# Nanobody variants against endoribonuclease L-PSP

Target, endoribonuclease L-PSP from Pseudomonadota: MNTIPLPQGNYRPAKRHADIIYTAGMTPRREGVLIQHGPVANDVPLSEYREAVMLACANAIAAAHSLLMPDEIVADVLSMTVFIASRSDFTAHAQLADYASDYLLERYGSAGIGARAAVGVISLPGSSPVEIQLVVAAGKASP

Starting nanobody, numbered sequentially along the chain: EVQLVESGGGVVQPGGSLRLSCVASRITVRIRLMAWYRQTPGNQRDWLATIFTSGSIDYADSVKGRFTVSRDNAKNTVYLQMNSLRPEDTALYYCRDSSRNYWGQGTLVTVSS

A model of the two together, with the target as the first chain:
């Protein structure tokens, strides 16, 4: 499990209400450092951003996991929003976001696949190429 | 300032092998996305492989099974092992810090009968 990235401002990494956990938008930081910078370039294979997208997603999951009770699991990933720092002629948003969806599918099966938005933005904090925010449902682990 | 220095290029017969090295300074290859590209005259650079911070590696289909990337963190070096070389592999080979878009100067590989 990845360590939760420290907040880059006045917010919590995640917040829970009942069985629903909302995460902050997470960037692909490892040990406090972005592993890649954006914006996503058109002259680079899309796959070079795979690790950054997966790490941002993993960081959001780590934040959500930090609010589970010991007998709980992530029962469903309800919503994923993928913010992509991109140039105006970039059109592969869904393909880039699929690296996060594939990560969640591998980890949680069909429960990892929920509603999704993948959208382009002009810039992200720290010149990050991507930022991911999740909404998940907590549930009890099966015996 | 980042410096990437490739070496190990040369002339080799078809079917032969070479190992290219990329020595980095002022960055730590362990925490960067590092990549290999090649370029033939009159063409754009072709992506060959990327080694990720996790150690996982993506390869272009054209080199899968023949080329292998590795990283030596103690020497701050990334390698490209090229086996079963063919004349179409003749190119100038570049190392790249894909995180920050820094390029080396390249090392020439010539595969000829």
């Amino acid at each position: 499990m990845n360590t939760i990235p420290l907040p880059q401002g006045n917010y919590r990494p995640a917040k829970r209400h009942a069985d629903i956990i909302y995460t902050a938008g997470m960037t692909p930081r490892r040990e406090g450092v972005l592993i890649q910078h954006g914006p996503v370039a058109n002259d680079v294979p899309l796959s070079e951003y795979r690790e950054a997208v997966m790490l941002a997603c993993a960081n959001a999951i780590a934040a959500a996991h930090s609010l589970l009770m010991p007998d709980e699991i992530v029962a469903d990933v309800l919503s994923m929003t993928v913010f992509i720092a991109s140039r105006s002629d970039f059109t592969a948003h869904a393909q880039l976001a699929d690296y996060a969806s594939d990560y969640l599918l591998e980890r949680y099966g069909s429960a990892g696949i929920g509603a999704r938005a993948a959208v382009g933005v002009i810039s992200l904090p720290g010149s990050s190429p991507v930022e991911i925010q999740l909404v998940v449902a907590a549930g009890k682990a099966s015996p | 300032e980042v410096q990437l220095v490739e070496s190990g290029g040369g002339v080799v017969q078809p079917g032969g092998s070479l190992r290219l090295s990329c020595v980095a300074s002022r960055i730590t290859v362990r925490i960067r996305l590092m990549a290999w590209y090649r370029q033939t005259p009159g063409n754009q650079r072709d992506w060959l492989a990327t080694i990720f911070t996790s150690g996982s590696i993506d390869y272009a289909d054209s080199v899968k099974g023949r080329f292998t990337v590795s990283r030596d963190n103690a020497k701050n070096t990334v390698y490209l092992q090229m086996n079963s070389l063919r004349p179409e592999d003749t190119a100038l080979y570049y190392c790249r810090d894909s995180s920050r878009n820094y390029w080396g100067q390249g090392t020439l590989v010539t595969v000829s009968s």

All structures and binding outcomes here were predicted by computer rather than measured.

## 1. D58F

D58F weakened predicted binding to the target. In the starting design, which served as the baseline, Asp58 of CDR2 formed a salt bridge with target Arg50. The variant could not be placed reliably on the target. Phenylalanine offers a bulky ring with no negative charge, so loss of that pairing was the likely cause.

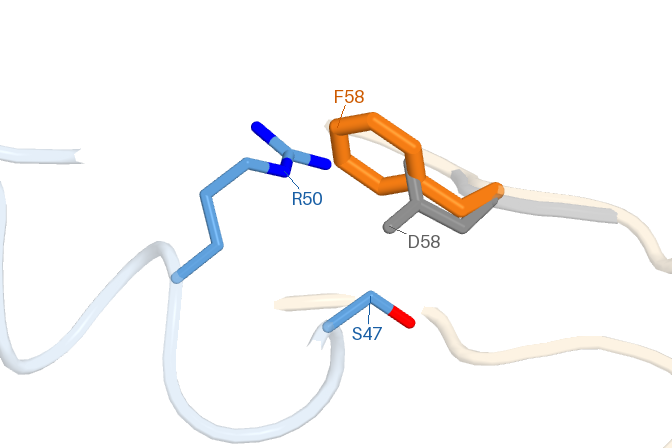
D58F laid onto the baseline pose near target Ser47 and Arg50, with the old side chain gray, the new one orange and target residues blue. Throughout, dashed lines are the polar contacts of just the one model drawn; the text counts only contacts that most of the models share.

## 2. L33A

The L33A variant was predicted to bind the target worse than the baseline. Leu33 of CDR1 had packed against target Ile35, and with alanine no dependable binding arrangement emerged. A lone methyl group was probably too short to maintain this hydrophobic contact.

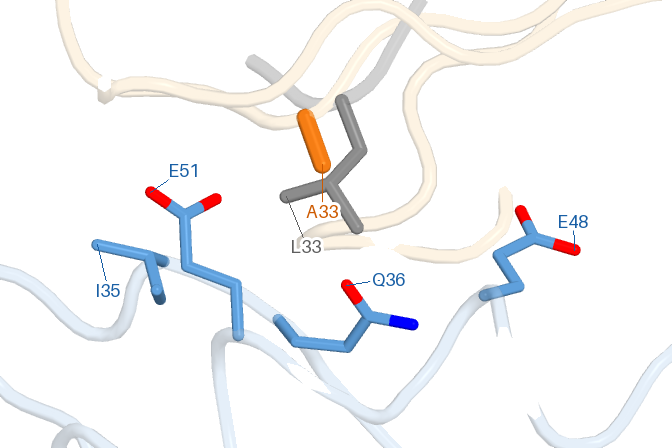
L33A with target Ile35, Gln36, Glu48 and Glu51.

## 3. T53D

Modelled engagement of the target waned with T53D. Thr53 of CDR2 had hydrogen-bonded to target Arg30 and Glu51, and also met that glutamate through packing and a backbone hydrogen bond. The variant's position on the target was uncertain. Aspartate would replace a hydroxyl donor with a negative charge beside Glu51, a penalty that plausibly outweighed any attraction to the arginine.

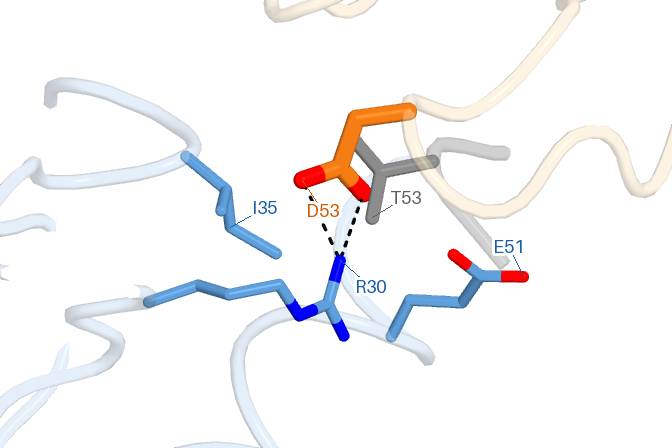
T53D with target Arg30, Ile35 and Glu51.

## 4. F52V

F52V appeared to impair predicted binding. The ring of CDR2 Phe52 had lain against Glu48, Arg50 and Glu51 on a target helix, whereas the valine variant gave no well-defined complex. Charged side chains have nonpolar stems that a broad ring can cover, and valine probably covered too little of them.

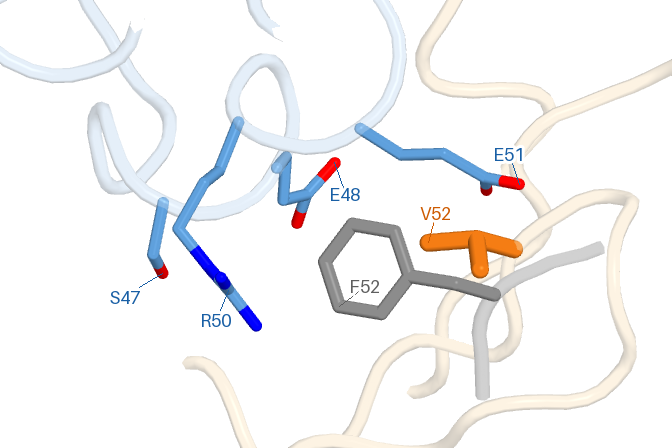
F52V with target Ser47, Glu48, Arg50 and Glu51.

## 5. T50P

Entry for T50P: a regression from the baseline in computed binding. Thr50 of CDR2 had rested against target Glu48 and hydrogen-bonded to it. Proline lacks the hydroxyl and also constrains the backbone, so either a missing bond or local distortion could have been responsible. The modelled complex was too uncertain to distinguish them.

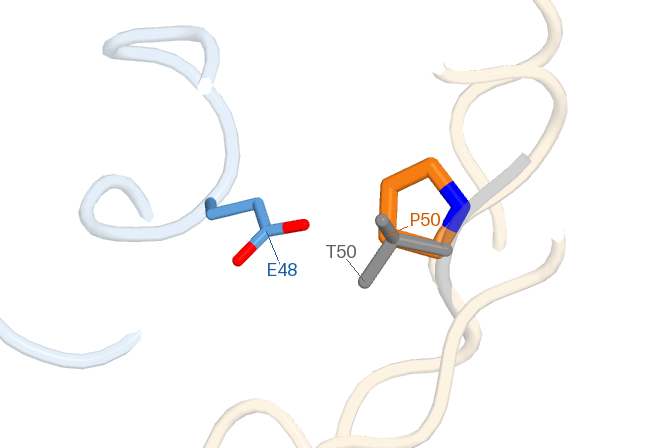
T50P with target Glu48.

## 6. R96I

Were R96I adopted, the target would be expected to be held more weakly. Arg96 of CDR3 had formed a salt bridge with target Glu48, and the variant found no convincing fit. Isoleucine has neither the reach nor the charged tip of arginine, which probably made it a poor partner for this acidic site.

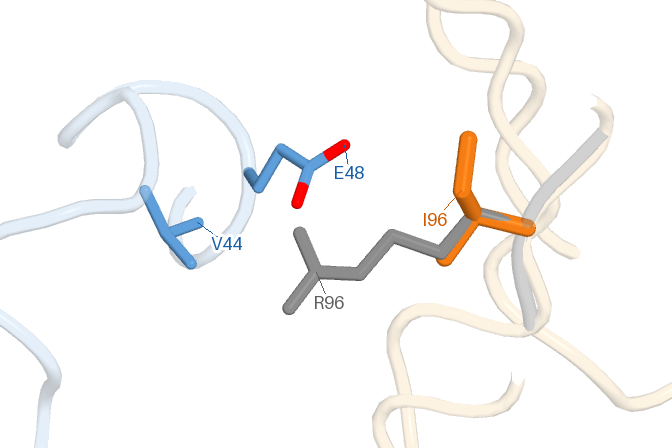
R96I laid onto the baseline pose, with target Val44 and Glu48.

## 7. T53S

T53S weakened computed binding and left the nanobody's placement unresolved. Serine kept a hydroxyl that could in principle bond to target Arg30 and Glu51, as binder Thr53 had. The result suggested that threonine's methyl group mattered too, perhaps by packing against the glutamate or orienting the hydroxyl. Aspartate had also lacked that methyl.

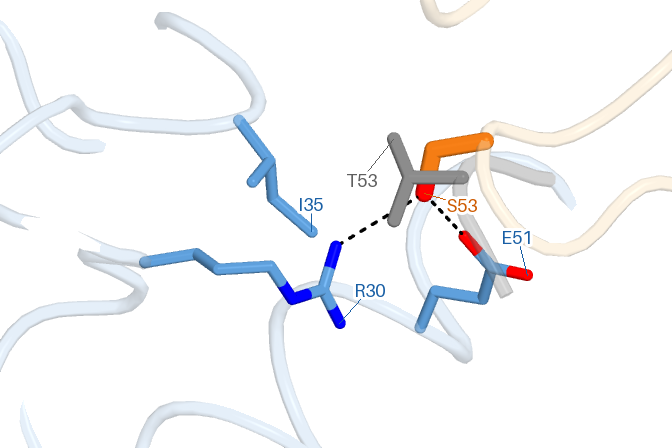
T53S with target Arg30, Ile35 and Glu51.

## 8. F52K

The F52K variant was predicted to bind worse than the baseline. Lysine might have paired with target Glu48 or Glu51, but no trustworthy complex emerged, and its charge could also have opposed target Arg50. Together with F52V, this suggested that the flat packing surface of binder Phe52 was what suited the site.

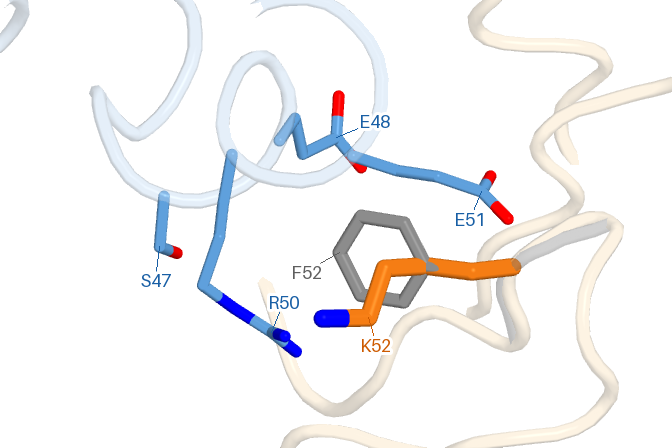
F52K laid onto the baseline pose, with target Ser47, Glu48, Arg50 and Glu51.

## 9. S99T

Predicted engagement of the target declined with S99T. Ser99 of CDR3 had hydrogen-bonded to the backbone of target Ile35, while the variant's contacts could not be assigned with confidence. Threonine retains the hydroxyl but branches close to the main chain, which may have fitted poorly against this target loop. The starting design remained the baseline.

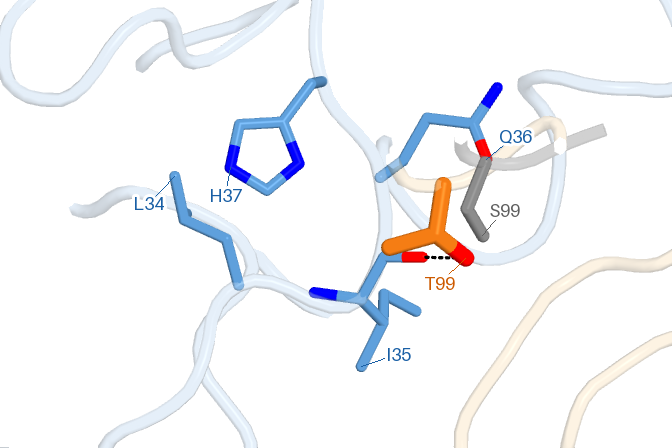
S99T with target Leu34, Ile35, Gln36 and His37.

## 10. I31T

I31T appeared to improve predicted binding. Ile31 of CDR1 had only grazed target Ile35, and Thr31 made no consistent contact with the target. Elsewhere, binder Arg100 gained a hydrogen bond to the backbone of target Leu34. The contacts at position 31 did not explain the gain, although a smaller, more polar residue may have let the loops settle differently. I31T was carried into the baseline.

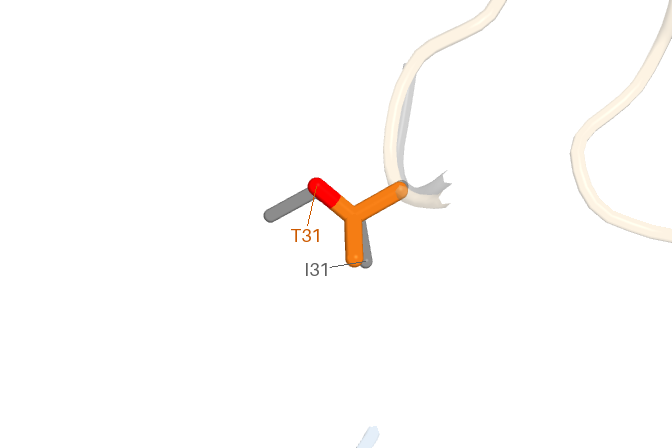
I31T, with no target residue near enough to be drawn.

## 11. N101D

Entry for N101D: a large predicted regression from the I31T baseline. Asn101 of CDR3 had made only glancing contact with target His37, yet the variant had no reliable bound arrangement. So slight a contact did not account for the size of the loss. Aspartate is nearly the same shape as asparagine, so its charge or the missing amide donor may have unsettled the binder loop.

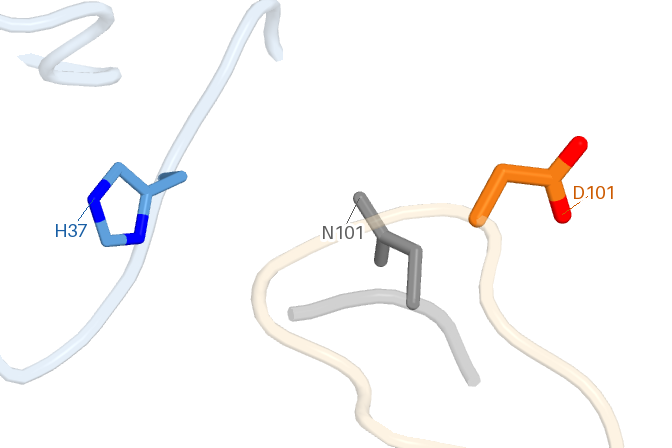
N101D with target His37.

## 12. L33V

With L33V adopted, the target was expected to be held more tightly. Binder Leu33 had packed against target Ile35 and Gln36. Val33 kept both contacts and added a backbone-to-backbone hydrogen bond with Ile35. Valine may have been short enough to let the main chains approach while retaining the hydrophobic bulk that alanine lacked.

The wider interface shifted as well. Binder Arg30 gained a salt bridge with target Glu31, and binder Arg32 and Tyr37 gained hydrogen bonds to target His37 and Glu48, respectively. In exchange, binder Thr50 stopped packing against target Glu48, and binder Asp58 and Arg100 lost their respective hydrogen bonds to target Ser47 and the target Leu34 backbone. The baseline became I31T/L33V.

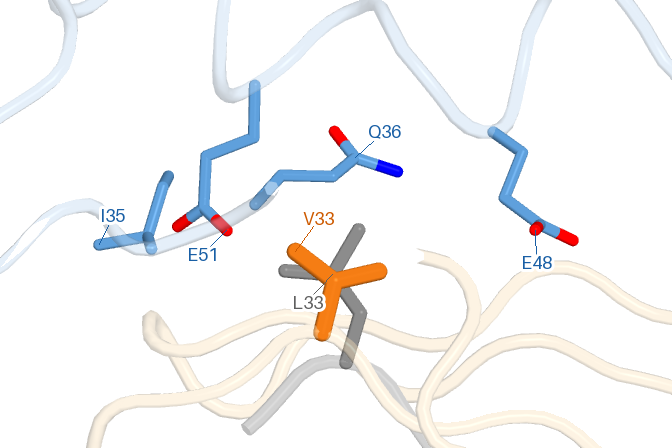
L33V with target Ile35, Gln36, Glu48 and Glu51.

## 13. R96K

R96K greatly weakened predicted binding. In this baseline, binder Arg96 only brushed target Val44, whereas Lys96 formed a salt bridge with target Glu48. However, binder Arg32 lost its hydrogen bond to target His37, and binder Val33 lost both its backbone bond and its packing with target Ile35. The new salt bridge apparently could not compensate for the loosened CDR1, and Arg96 was kept.

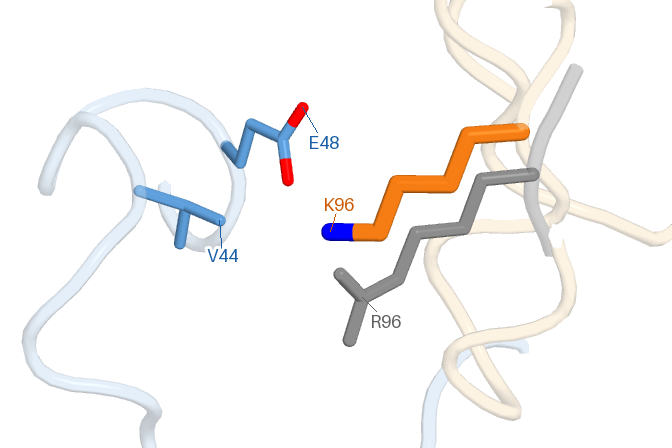
R96K with target Val44 and Glu48.

## 14. R96L

The R96L variant was predicted to bind far worse than the baseline. Leucine might have suited target Val44, which binder Arg96 lightly touched, but no credible complex was obtained. Isoleucine, lysine and leucine had all fallen short, suggesting that neither hydrophobicity nor positive charge alone could replace arginine's length and guanidinium group.

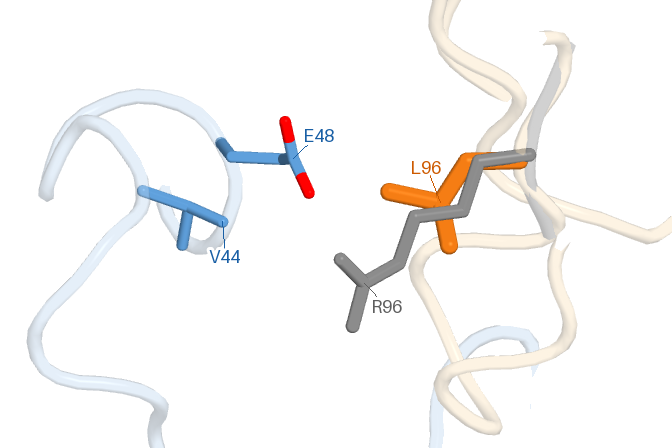
R96L laid onto the baseline pose, with target Val44 and Glu48.

## 15. S54Y

Computed engagement of the target waned with S54Y. Ser54 of CDR2 had made a backbone hydrogen bond to target Glu51, and Tyr54 instead lay against target Arg30. Accommodating the ring may have moved the binder backbone out of bonding position, with too little return from the new packing. The baseline stayed I31T/L33V.

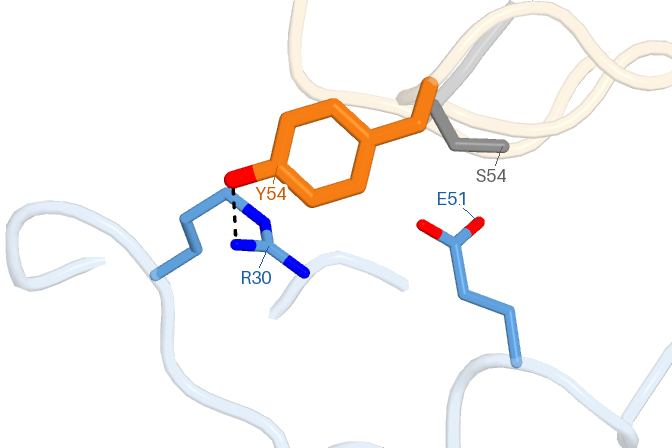
S54Y with target Arg30 and Glu51.

## 16. S99Y

S99Y appeared to improve predicted binding greatly. In this baseline, binder Ser99 packed against target Gln36, while Tyr99 lay against target His37. Binder Arg32 also gained packing with target Ile35, and binder Thr50 recovered its packing with target Glu48. An aromatic ring offers histidine a broad surface without threonine's branch beside the backbone. That could explain the contrast with S99T, although the two mutations were tested on different baselines. S99Y was retained.

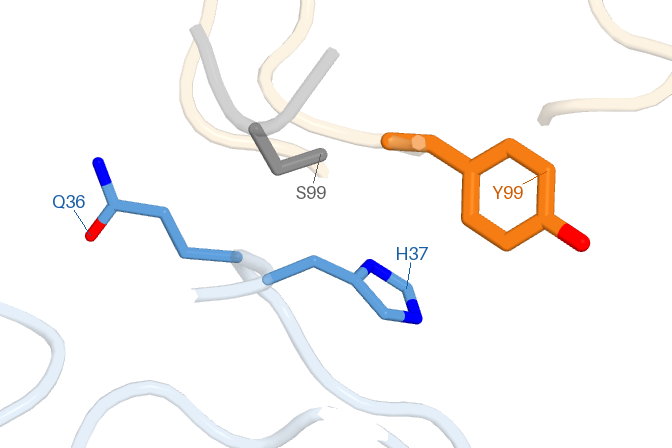
S99Y with target Gln36 and His37.

## Final design and the target's preferences

The best design was I31T/L33V/S99Y, which had a confidently modelled interface and was predicted to bind far better than the starting nanobody.

Final sequence: EVQLVESGGGVVQPGGSLRLSCVASRITVRTRVMAWYRQTPGNQRDWLATIFTSGSIDYADSVKGRFTVSRDNAKNTVYLQMNSLRPEDTALYYCRDSYRNYWGQGTLVTVSS

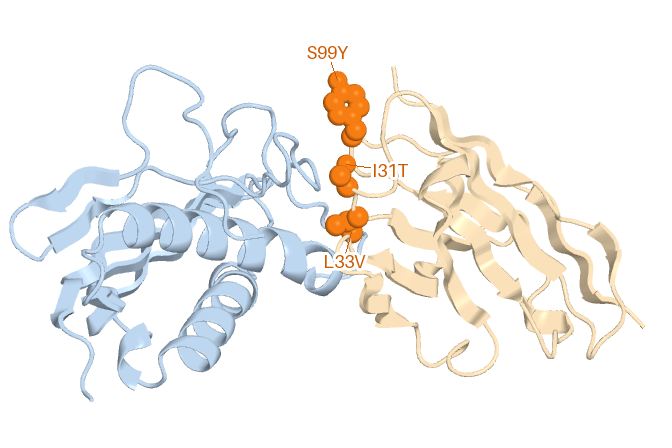
The whole final complex, with the target pale blue, the binder pale orange and the I31T/L33V/S99Y side chains as orange spheres.

Along the target helix bearing Glu48, Arg50 and Glu51, the predictions favored the original CDR2. Binder Phe52 supplied a broad ring, Thr50 and Thr53 combined hydroxyls with packing, the small Ser54 made a backbone bond, and acidic Asp58 paired with target Arg50. In CDR3, arginine was preferred at position 96, where it ultimately packed against target Val44 and formed a salt bridge with target Glu48. Framework Tyr37 and Trp47 also met target Val44 and Pro45, respectively, but were never varied.

Along the target loop from Glu31 to His37, the predictions favored a compact hydrophobic residue at binder position 33, with backbone pairing to target Ile35, and an aromatic residue at position 99 against target His37. Threonine was preferred to isoleucine at binder position 31, and touched target Val33 in the final complex. Binder Arg30 and Arg32 added polar contacts to the same loop.

The predictions disfavored removing the ring at binder position 52 or the charge at 58, trimming 33 to alanine, and placing proline at 50, aspartate at 53 or 101, or a bulky ring at 54. Even the conservative T53S, S99T and R96K lowered predicted binding, so side-chain shape appeared to matter at this site alongside charge and hydrogen bonding.